# Reading a Designed Interface: A Minibinder on an Acinetobacter Repeat-Domain Protein

The target is a repeat domain-containing protein from Acinetobacter; the chain shown may be only one domain of it. The binder is a 73-residue minibinder with four helices.

Target sequence: MKTKLLLCISTLIFSNLSRAEIVNATELKPFSNVRVSMQRMLHSKEGRYFLSLYAGIWNPHATLYDFVYQQEINLKGLQKGDQLTLKSVDSDQVENGQYQFTGLLDSNTGDLKAQLSKSDHSFEQSIHFEPVIKILNKPNFVFKFYGLDNLNESYSTVLKQLDVVNKNNNTVAQSLTGFTAFPKSIGYMDINFDGYYDIVLSDISQGRSIKDKRYIYWMYNPKTQQFQRSPQLEKIAGFPDLHGEKQQVDFGNGQLYQVENGLLNRIE

Starting binder sequence: MSEEIKEELKIIEKAIEKYLDGDYSKETIKGIKKLENVKHKKVKDKYKQIKKGGRYSPFDLAEVLDLIKNILK

A model of the two together, with the target as the first chain:
């Protein structure tokens, strides 16, 4: 029996948000040193390879899909500036000595000129990756972070507000509130494969007696130019692993979803 | 907190920092695996929480690291 979970990501109404009183009764402190972990979905121009890449200086890693040999190669390593240096790892995340992957990532375009090689020198190939989905007039956001000190708790600080700032004119486009999240990193990734990135926060609220790790999702709606919270996604335990090659999202523990027209449908 | 527990946390802290900087050597992974039997209660409980959530994020070790740093202050 198939269980179909229809997730309606765009149902949050913000028609009066610009007129609503900003609810900020607590004096919040600005935070710096918040890392934005950006997931990129790239393919080779000829279609042989798909690369799911988490780029940046903090924990860069990837999965390389080779559709000719039907294999997946997990890669981890480091990024310094535009230079990416990754090595293959086994299921325990330990370097296995089989593959090396190096490349130059253009963070503005998402193009990646890469070299894939076996460590025994039996194989070497140059690969030109480009973004799977190209969006004209994609918004150019930066984020400002605000929260509270948490001196006697498990976390030194907590995130309470995220301002979405239009980088072109330095104006606040939207203020996101109503959560308590881990302050030192956020995810910025295309959850529903529409080409617009969505914000993922690690939920650390005390009001949840959580047996399972949960996240807060702010889904970007290009029609309203607003991020909209998705309480439906928040009910799913586990971090979303985006399989852009199949347009699927895997939350772990058998929680696999197919994405069709921006809607997540439980597989199994 | 005993000196033994404090030294264990320092080893784990260093291993997580190396891992987050892109070091996936056997030595670094061995250091992270000390979380499986960590004696400090708050760190143990946090690790169990993130391990029990379905697929956990690349942030999960960063949350543990933040906790350890706060304890060792």
């Amino acid at each position: 029996m198939k269980t179909k979970l229809l997730l309606c990501i765009s149902t949050l109404i913000f028609s009066n948000l610009s007129r609503a009183e900003i609810v900020n009764a607590t004096e919040l402190k600005p935070f710096s040193n918040v890392r934005v972990s950006m997931q990129r979905m790239l393919h080779s121009k000829e279609g042989r390879y798909f690369l799911s890449l988490y780029a940046g200086i903090w924990n860069p890693h990837a999965t390389l899909y080779d559709f000719v040999y039907q294999q997946e190669i997990n890669l981890k390593g480091l990024q310094k500036g535009d230079q990416l240096t990754l090595k293959s790892v086994d299921s325990d995340q330990v370097e296995n000595g089989q593959y090396q992957f190096t490349g130059l990532l253009d963070s503005n375009t998402g193009d990646l000129k890469a070299q894939l090689s076996k460590s025994d020198h039996s194989f070497e190939q140059s690969i030109h990756f480009e973004p799977v989905i190209k969006i004209l007039n994609k918004p150019n956001f930066v984020f400002k972070f605000y929260g509270l000190d948490n001196l006697n708790e498990s976390y030194s600080t907590v995130l309470k507000q995220l301002d979405v700032v239009n980088k072109n004119n330095n104006t606040v486009a939207q203020s996101l509130t109503g959560f308590t999240a881990f302050p030192k990193s956020i995810g910025y990734m295309d959850i529903n494969f529409d080409g617009y990135y969505d914000i993922v926060l690690s939920d650390i609220s005390q009001g949840r007696s959580i047996k399972d790790k949960r996240y807060i999702y702010w889904m970007y709606n290009p029609k309203t130019q607003q991020f909209q919270r998705s309480p439906q996604l928040e009910k799913i335990a586990g971090f979303p692993d985006l399989h852009g090659e199949k347009q699927q999202v895997d939350f772990g523990n058998g929680q696999l979803y197919q994405v069709e027209n921006g809607l997540l449908n439980r597989i199994e | 907190m005993s000196e033994e527990i404090k030294e264990e946390l320092k080893i784990i802290e260093k291993a997580i920092e190396k891992y987050l900087d892109g070091d996936y050597s056997k030595e670094t992974i061995k250091g992270i695996k000390k979380l499986e039997n960590v004696k400090h209660k708050k760190v143990k409980d946090k690790y169990k929480q993130i391990k029990k959530g379905g697929r956990y994020s690349p942030f999960d070790l960063a949350e543990v690291l933040d906790l350890i740093k706060n304890i060792l202050k």

The site considered here spans several target strands and the loops between them. It mixes aromatic residues (Tyr54, Trp58, Tyr155, Phe182, Tyr215, Phe239) with basic ones (Arg35, Lys76, Lys184, Lys213) and acidic ones (Asp92, Glu95, Asp241, Asp250). A binder therefore meets both greasy patches and charges of either sign.

Every structure and every binding outcome in these notes is computed, not measured. Each variant is compared with the baseline, meaning the best design so far.

## 1. Y24T + D66E

Carrying Y24T + D66E, the binder is probably weaker than the baseline. Residue 24 lies in the loop after helix 1, and residue 66 lies in helix 4. The first substitution trades a large aromatic ring for a small polar side chain; the second keeps the acid and lengthens it. The prediction finds no dependable placement on the target for either the starting design or this variant, so no contacts can explain the decline. The starting design remains the baseline.

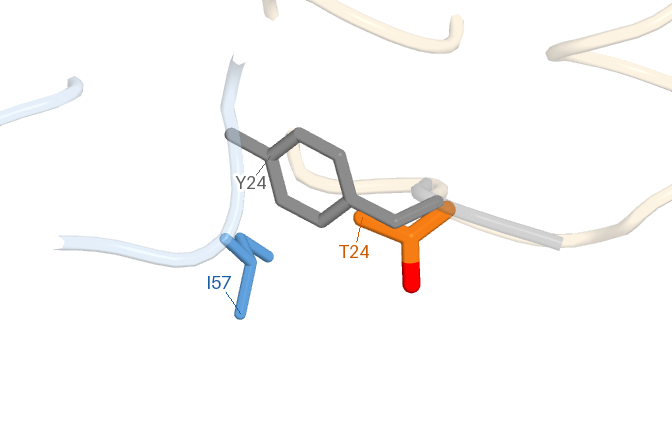
Close-up of Y24T, with the old side chain gray, the new one orange and the target's Ile57 blue; the old binder is laid onto the new pose. Dashes in these pictures mark polar contacts in a single prediction; the discussion ignores those that don't recur across predictions.

## 2. Y19M + E63D

Versus the baseline, Y19M + E63D is predicted to bind worse. Tyr19, in helix 1, becomes a flexible, non-aromatic methionine. Glu63, in helix 4, becomes aspartate, which has the same charge on a shorter side chain. Again neither design has a reliable predicted placement, so the result cannot be traced to particular contacts or assigned to one substitution. The starting design stays in place.

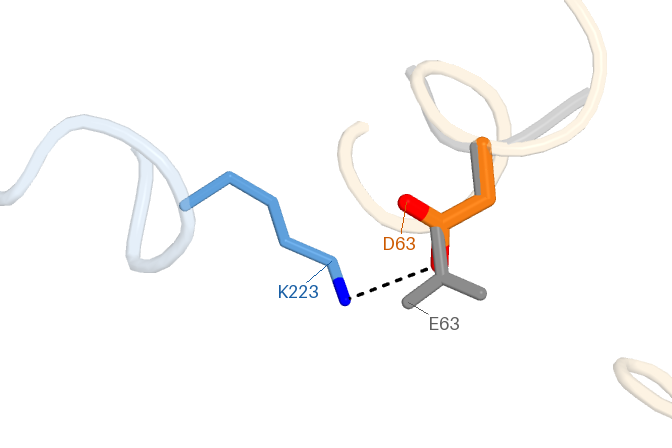
Close-up of E63D, with the old side chain gray, the new one orange and the target's Lys223 blue; the old binder is laid onto the new pose.

## 3. R55V + E63K

Affinity annotation (R55V + E63K): a predicted decline from the baseline. Residue 55 sits in the loop leading to helix 4, where valine removes a long, positively charged side chain. At 63, lysine reverses the charge. The binder's position on the target is still unresolved before and after, so which target residues feel these changes is unknown. The baseline does not move.

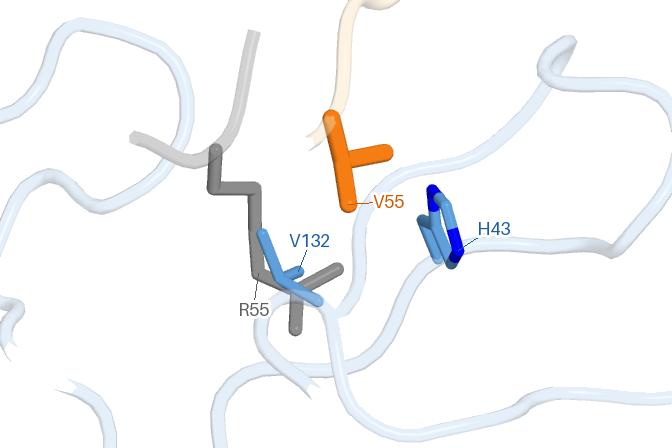
Close-up of R55V, with the old side chain gray, the new one orange and the target's His43 and Val132 blue; the old binder is laid onto the new pose.

## 4. H40N + V43I

Binding-wise, the H40N + V43I variant is predicted to be impaired. His40 is in a loop and Val43 in helix 3. Both substitutions are modest: one polar side chain replaces another, and one branched hydrophobic gains a carbon. With no trustworthy placement for either design, the contacts offer no reason for the decline. The starting design is kept once more.

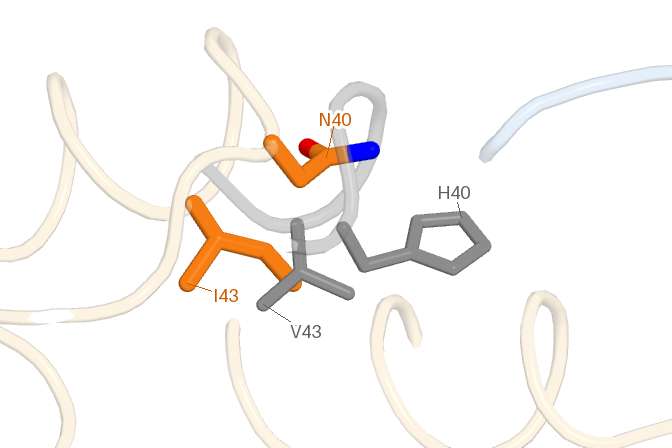
Close-up of H40N and V43I, with the old side chains gray and the new ones orange; no target residue is close enough to be drawn.

## 5. L20D + Y24T

L20D + Y24T, applied to this binder, is predicted to yield a far tighter binder of the target. A well-defined interface now appears. Asp20, in helix 1, forms a salt bridge with target Arg35, lies against Trp58, and shares a backbone-to-backbone hydrogen bond with Asn59. Thr24 rests against Lys76, Val89 and Glu95, and hydrogen-bonds to Glu95 as well.

Placing an acid opposite Arg35 is a plausible source of the gain. Y24T fares poorly alongside D66E in the first variant, which hints that L20D matters here, but neither substitution is tested alone. This variant becomes the baseline.

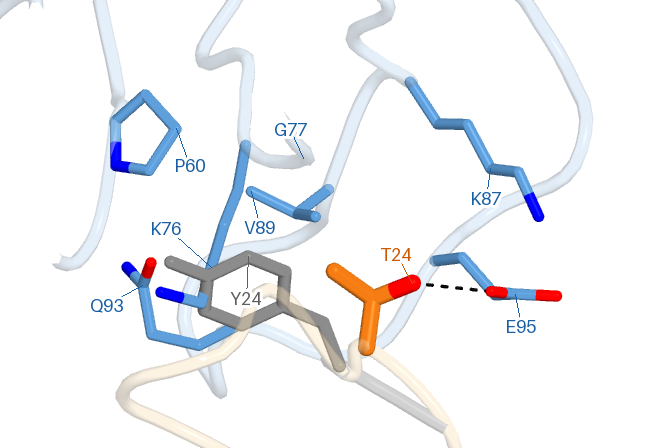
Close-up of Y24T, with the old side chain gray, the new one orange and the target's Pro60, Lys76, Gly77, Lys87, Val89, Gln93 and Glu95 blue.

## 6. R55I + E63S

Where R55I + E63S is made, this binder's predicted affinity slips sharply. In the baseline, Arg55 forms salt bridges with target Asp241 and Asp250. Glu63 pairs with Lys213, hydrogen-bonds to Tyr155 and Ser202, and touches Phe182. In the variant, the binder no longer has a dependable placement.

Both substitutions remove a charge that faces its opposite on the target, which may be why the interface is lost. The two losses cannot be separated. The L20D + Y24T design remains the baseline.

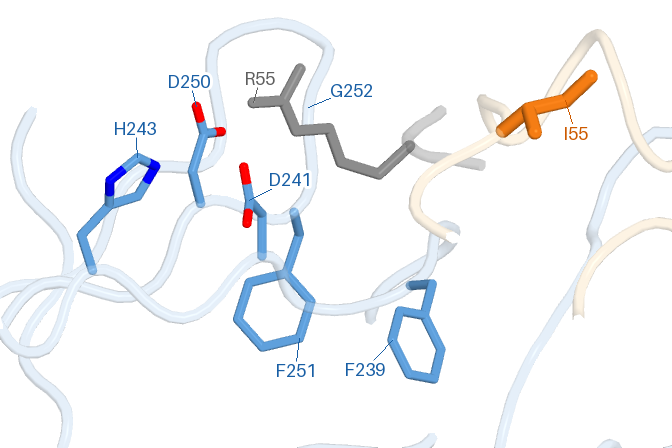
Close-up of R55I, with the old side chain gray, the new one orange and the target's Phe239, Asp241, His243, Asp250, Phe251 and Gly252 blue; the variant is laid onto the earlier design's pose.

## 7. K46W + S57W

Carrying K46W + S57W, the binder is probably about the same as the baseline. Lys46, in helix 3, touches and hydrogen-bonds to target Tyr155 but sits near the like-charged Lys213; Trp46 lies against Lys213 instead. In the loop, Ser57 gives up a hydrogen bond to Tyr215, while Trp57 keeps the contact with Phe239.

Pro58 and Phe59 lose their contacts with Phe239, while Lys33 gains one with Asp92. Gains and losses may roughly cancel. The baseline is unchanged.

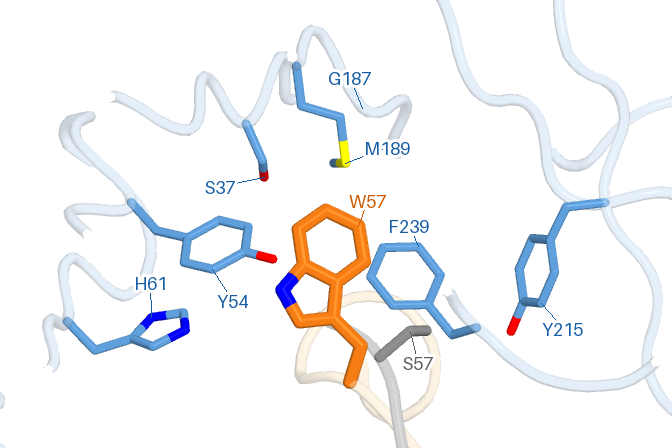
Close-up of S57W, with the old side chain gray, the new one orange and the target's Ser37, Tyr54, His61, Gly187, Met189, Tyr215 and Phe239 blue.

## 8. G53S + F59M

Versus the baseline, G53S + F59M is predicted to bind about equally well. Gly53, in a loop, loses a backbone-to-backbone hydrogen bond with target Gly238. At the start of helix 4, Phe59 covers Ser185, Ile186, Gly187, Ser202, Tyr215 and Phe239. Met59 keeps most of that surface but leaves Gly187 and Phe239, and Pro58 also loses Phe239.

Methionine is long and hydrophobic, so it may stand in reasonably well for the ring. The baseline holds.

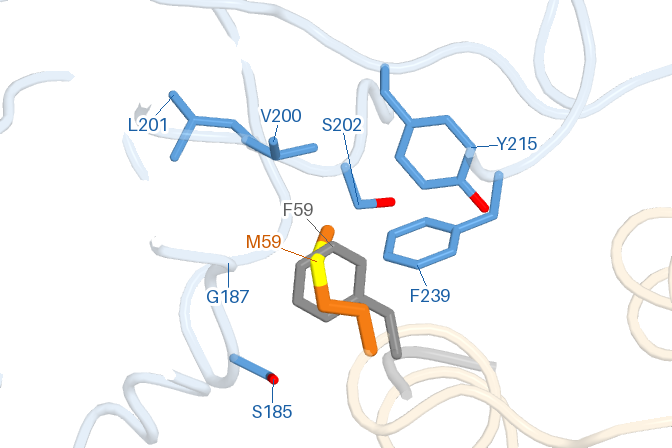
Close-up of F59M, with the old side chain gray, the new one orange and the target's Ser185, Gly187, Val200, Leu201, Ser202, Tyr215 and Phe239 blue.

## 9. K52R + E63D

Affinity annotation (K52R + E63D): a large predicted decline from the baseline. Lys52, in a loop, makes only marginal contact with target Lys211 and Asn253, and arginine preserves its charge. Glu63 has much more to lose: the salt bridge with Lys213, the hydrogen bonds to Tyr155 and Ser202, and the contact with Phe182. No dependable placement survives in the variant.

Aspartate keeps the negative charge but is shorter, so reach may matter at 63, although K52R is not excluded as a contributor. The baseline stays as it was.

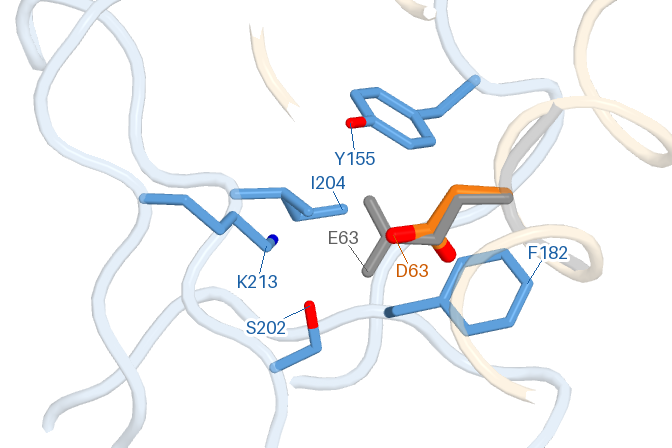
Close-up of E63D, with the old side chain gray, the new one orange and the target's Tyr155, Phe182, Ser202, Ile204 and Lys213 blue; the variant is laid onto the earlier design's pose.

## 10. V64I + D66E

Binding-wise, the V64I + D66E variant is predicted to be improved. Residue 64, in helix 4, has no steady target contact before or after. Asp66 touches Phe182 and forms a salt bridge with Lys184. Glu66 stays against both residues and adds Tyr155, though the salt bridge is no longer seen.

The longer acid's extra reach may help. Elsewhere, Lys33 gains contact with Asp92, Lys46 loses its hydrogen bond to Tyr155, and Arg55 loses contact with Asp241. Both substitutions are carried forward in the new baseline, without separate credit.

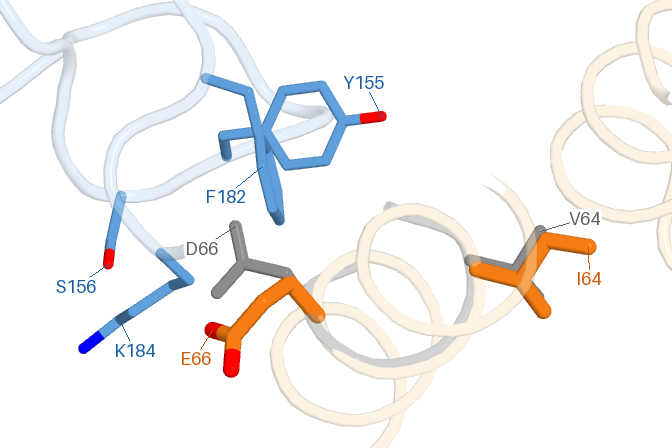
Close-up of V64I and D66E, with the old side chains gray, the new ones orange and the target's Tyr155, Ser156, Phe182 and Lys184 blue.

## 11. K30E + D45E

K30E + D45E, applied to this binder, is predicted to yield a looser binder of the target. Lys30, in helix 2, has no steady target contact, and neither does its replacement. Asp45, in helix 3, lies against target Ile210, a contact that the longer Glu45 loses. Pro58 also leaves Tyr54.

The lost contacts fit the decline, but the effect of reversing the charge at 30 remains unclear. The V64I + D66E design is still the baseline.

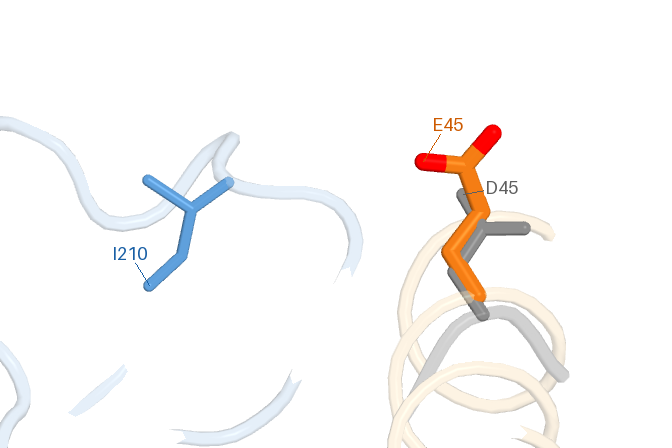
Close-up of D45E, with the old side chain gray, the new one orange and the target's Ile210 blue.

## 12. K48D + F59L

Where K48D + F59L is made, this binder's predicted affinity slips a long way. Lys48, in helix 3, only grazes target Ile210, and Asp48 has no steady contact. Phe59 spans Ser185, Ile186, Val200, Leu201, Ser202, Tyr215 and Phe239; Leu59 retains only Ser185, Ile186, Tyr215 and Phe239.

Leucine's smaller size may leave part of this pocket uncovered, though the charge reversal at 48 could also contribute. New contacts from Gln49, Lys52 and Arg55 do not prevent the decline. The baseline is retained.

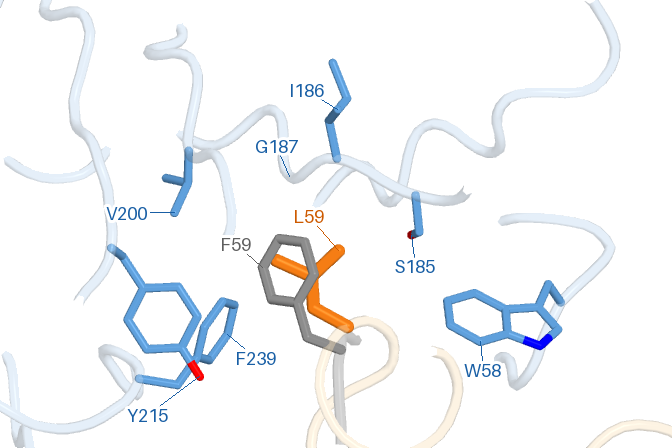
Close-up of F59L, with the old side chain gray, the new one orange and the target's Trp58, Ser185, Ile186, Gly187, Val200, Tyr215 and Phe239 blue.

## 13. K26R + I29V

Carrying K26R + I29V, the binder is probably stronger than the baseline. Both positions are in helix 2. Arg26 keeps its predecessor's positive charge and its contact with target Val94. Ile29 touches Gln93 and Val94, whereas the slightly smaller Val29 touches Asp92 and Val94.

Tyr19 gains contact with Asn59, while Lys42 loses a salt bridge with Glu153. These small exchanges do not clearly explain the improvement. Both substitutions enter the new baseline.

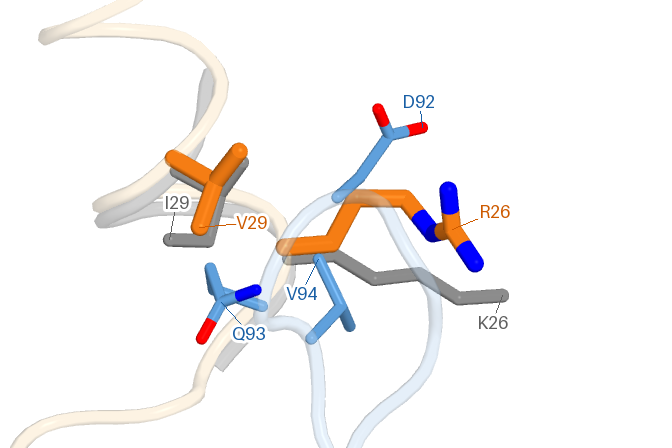
Close-up of K26R and I29V, with the old side chains gray, the new ones orange and the target's Asp92, Gln93 and Val94 blue.

## 14. D45I + E63M

Versus the baseline, D45I + E63M is predicted to bind worse. Asp45 touches target Ile210; Ile45 has no steady contact. Glu63 loses its salt bridge with Lys213 and its hydrogen bond to Ser202, while Met63 keeps Phe182 and adds Tyr155.

Methionine can supply hydrophobic contact but not charge, a likely weakness beside Lys213. A new salt bridge from Asp60 to that lysine does not rescue the variant. The K26R + I29V design remains the baseline.

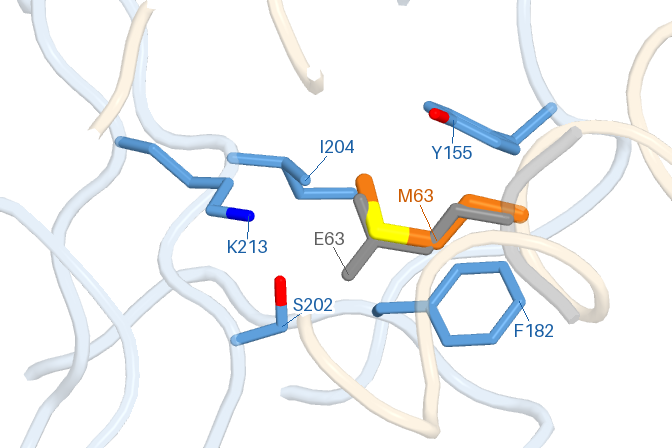
Close-up of E63M, with the old side chain gray, the new one orange and the target's Tyr155, Phe182, Ser202, Ile204 and Lys213 blue.

## 15. D45T + E63M

Affinity annotation (D45T + E63M): a predicted decline from the baseline. Thr45 is polar, unlike isoleucine, yet it too loses contact with Ile210. Met63 again gives up the Lys213 salt bridge and the Ser202 hydrogen bond in exchange for contact with Tyr155.

The missing charge at 63 is again a reasonable explanation, but the change at 45 accompanies it. The baseline is unchanged.

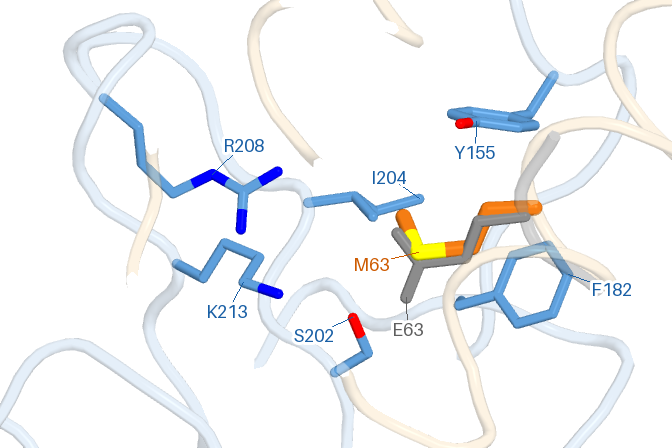
Close-up of E63M, with the old side chain gray, the new one orange and the target's Tyr155, Phe182, Ser202, Ile204, Arg208 and Lys213 blue.

## The best design and what the target wants

The best predicted design carries L20D, Y24T, K26R, I29V, V64I and D66E, and is predicted to bind far better than the starting design.

Final binder sequence: MSEEIKEELKIIEKAIEKYDDGDTSRETVKGIKKLENVKHKKVKDKYKQIKKGGRYSPFDLAEILELIKNILK

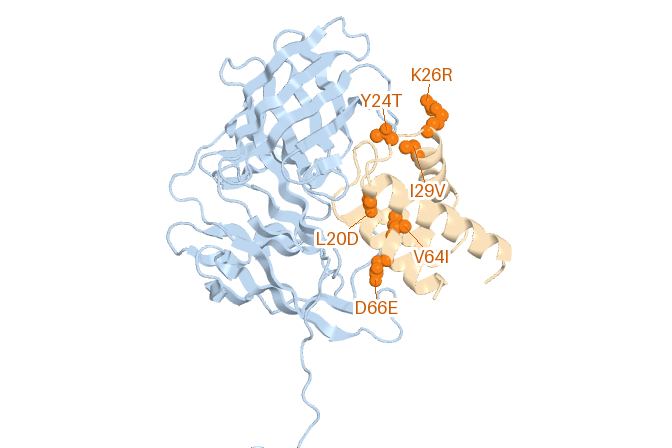
The whole final complex, with the target pale blue, the binder pale orange, and the side chains that differ from the start shown as orange spheres.

At the helix 1 end, the predictions favor an acid at 20, facing target Arg35, and a small polar threonine at 24, near Glu95. These two arrive together, so their shares are unknown. In helix 2, arginine at 26 and valine at 29 suit the Val94 region, while Lys33 forms a salt bridge with Asp92.

Helix 4 carries much of the rest. Position 63 favors glutamate, whose charge and length both appear useful beside Lys213; aspartate, lysine, serine and methionine all appear in weaker variants, always with a second substitution. Position 59 favors a large hydrophobic side chain: phenylalanine fits, methionine is tolerated, and leucine accompanies a large decline. Glutamate at 66 suits Phe182 and Lys184 in the established interface, though it does not help in the first variant.

Aspartate at 45 is best left alone, since glutamate, isoleucine and threonine all lose Ile210 in weaker variants. Arginine at 55 also merits keeping: in the final model it hydrogen-bonds to the backbone of Ala62, and both hydrophobic replacements accompany declines, though always with a change at 63. The main things to avoid are removing the charge at 63 and shrinking the side chain at 59.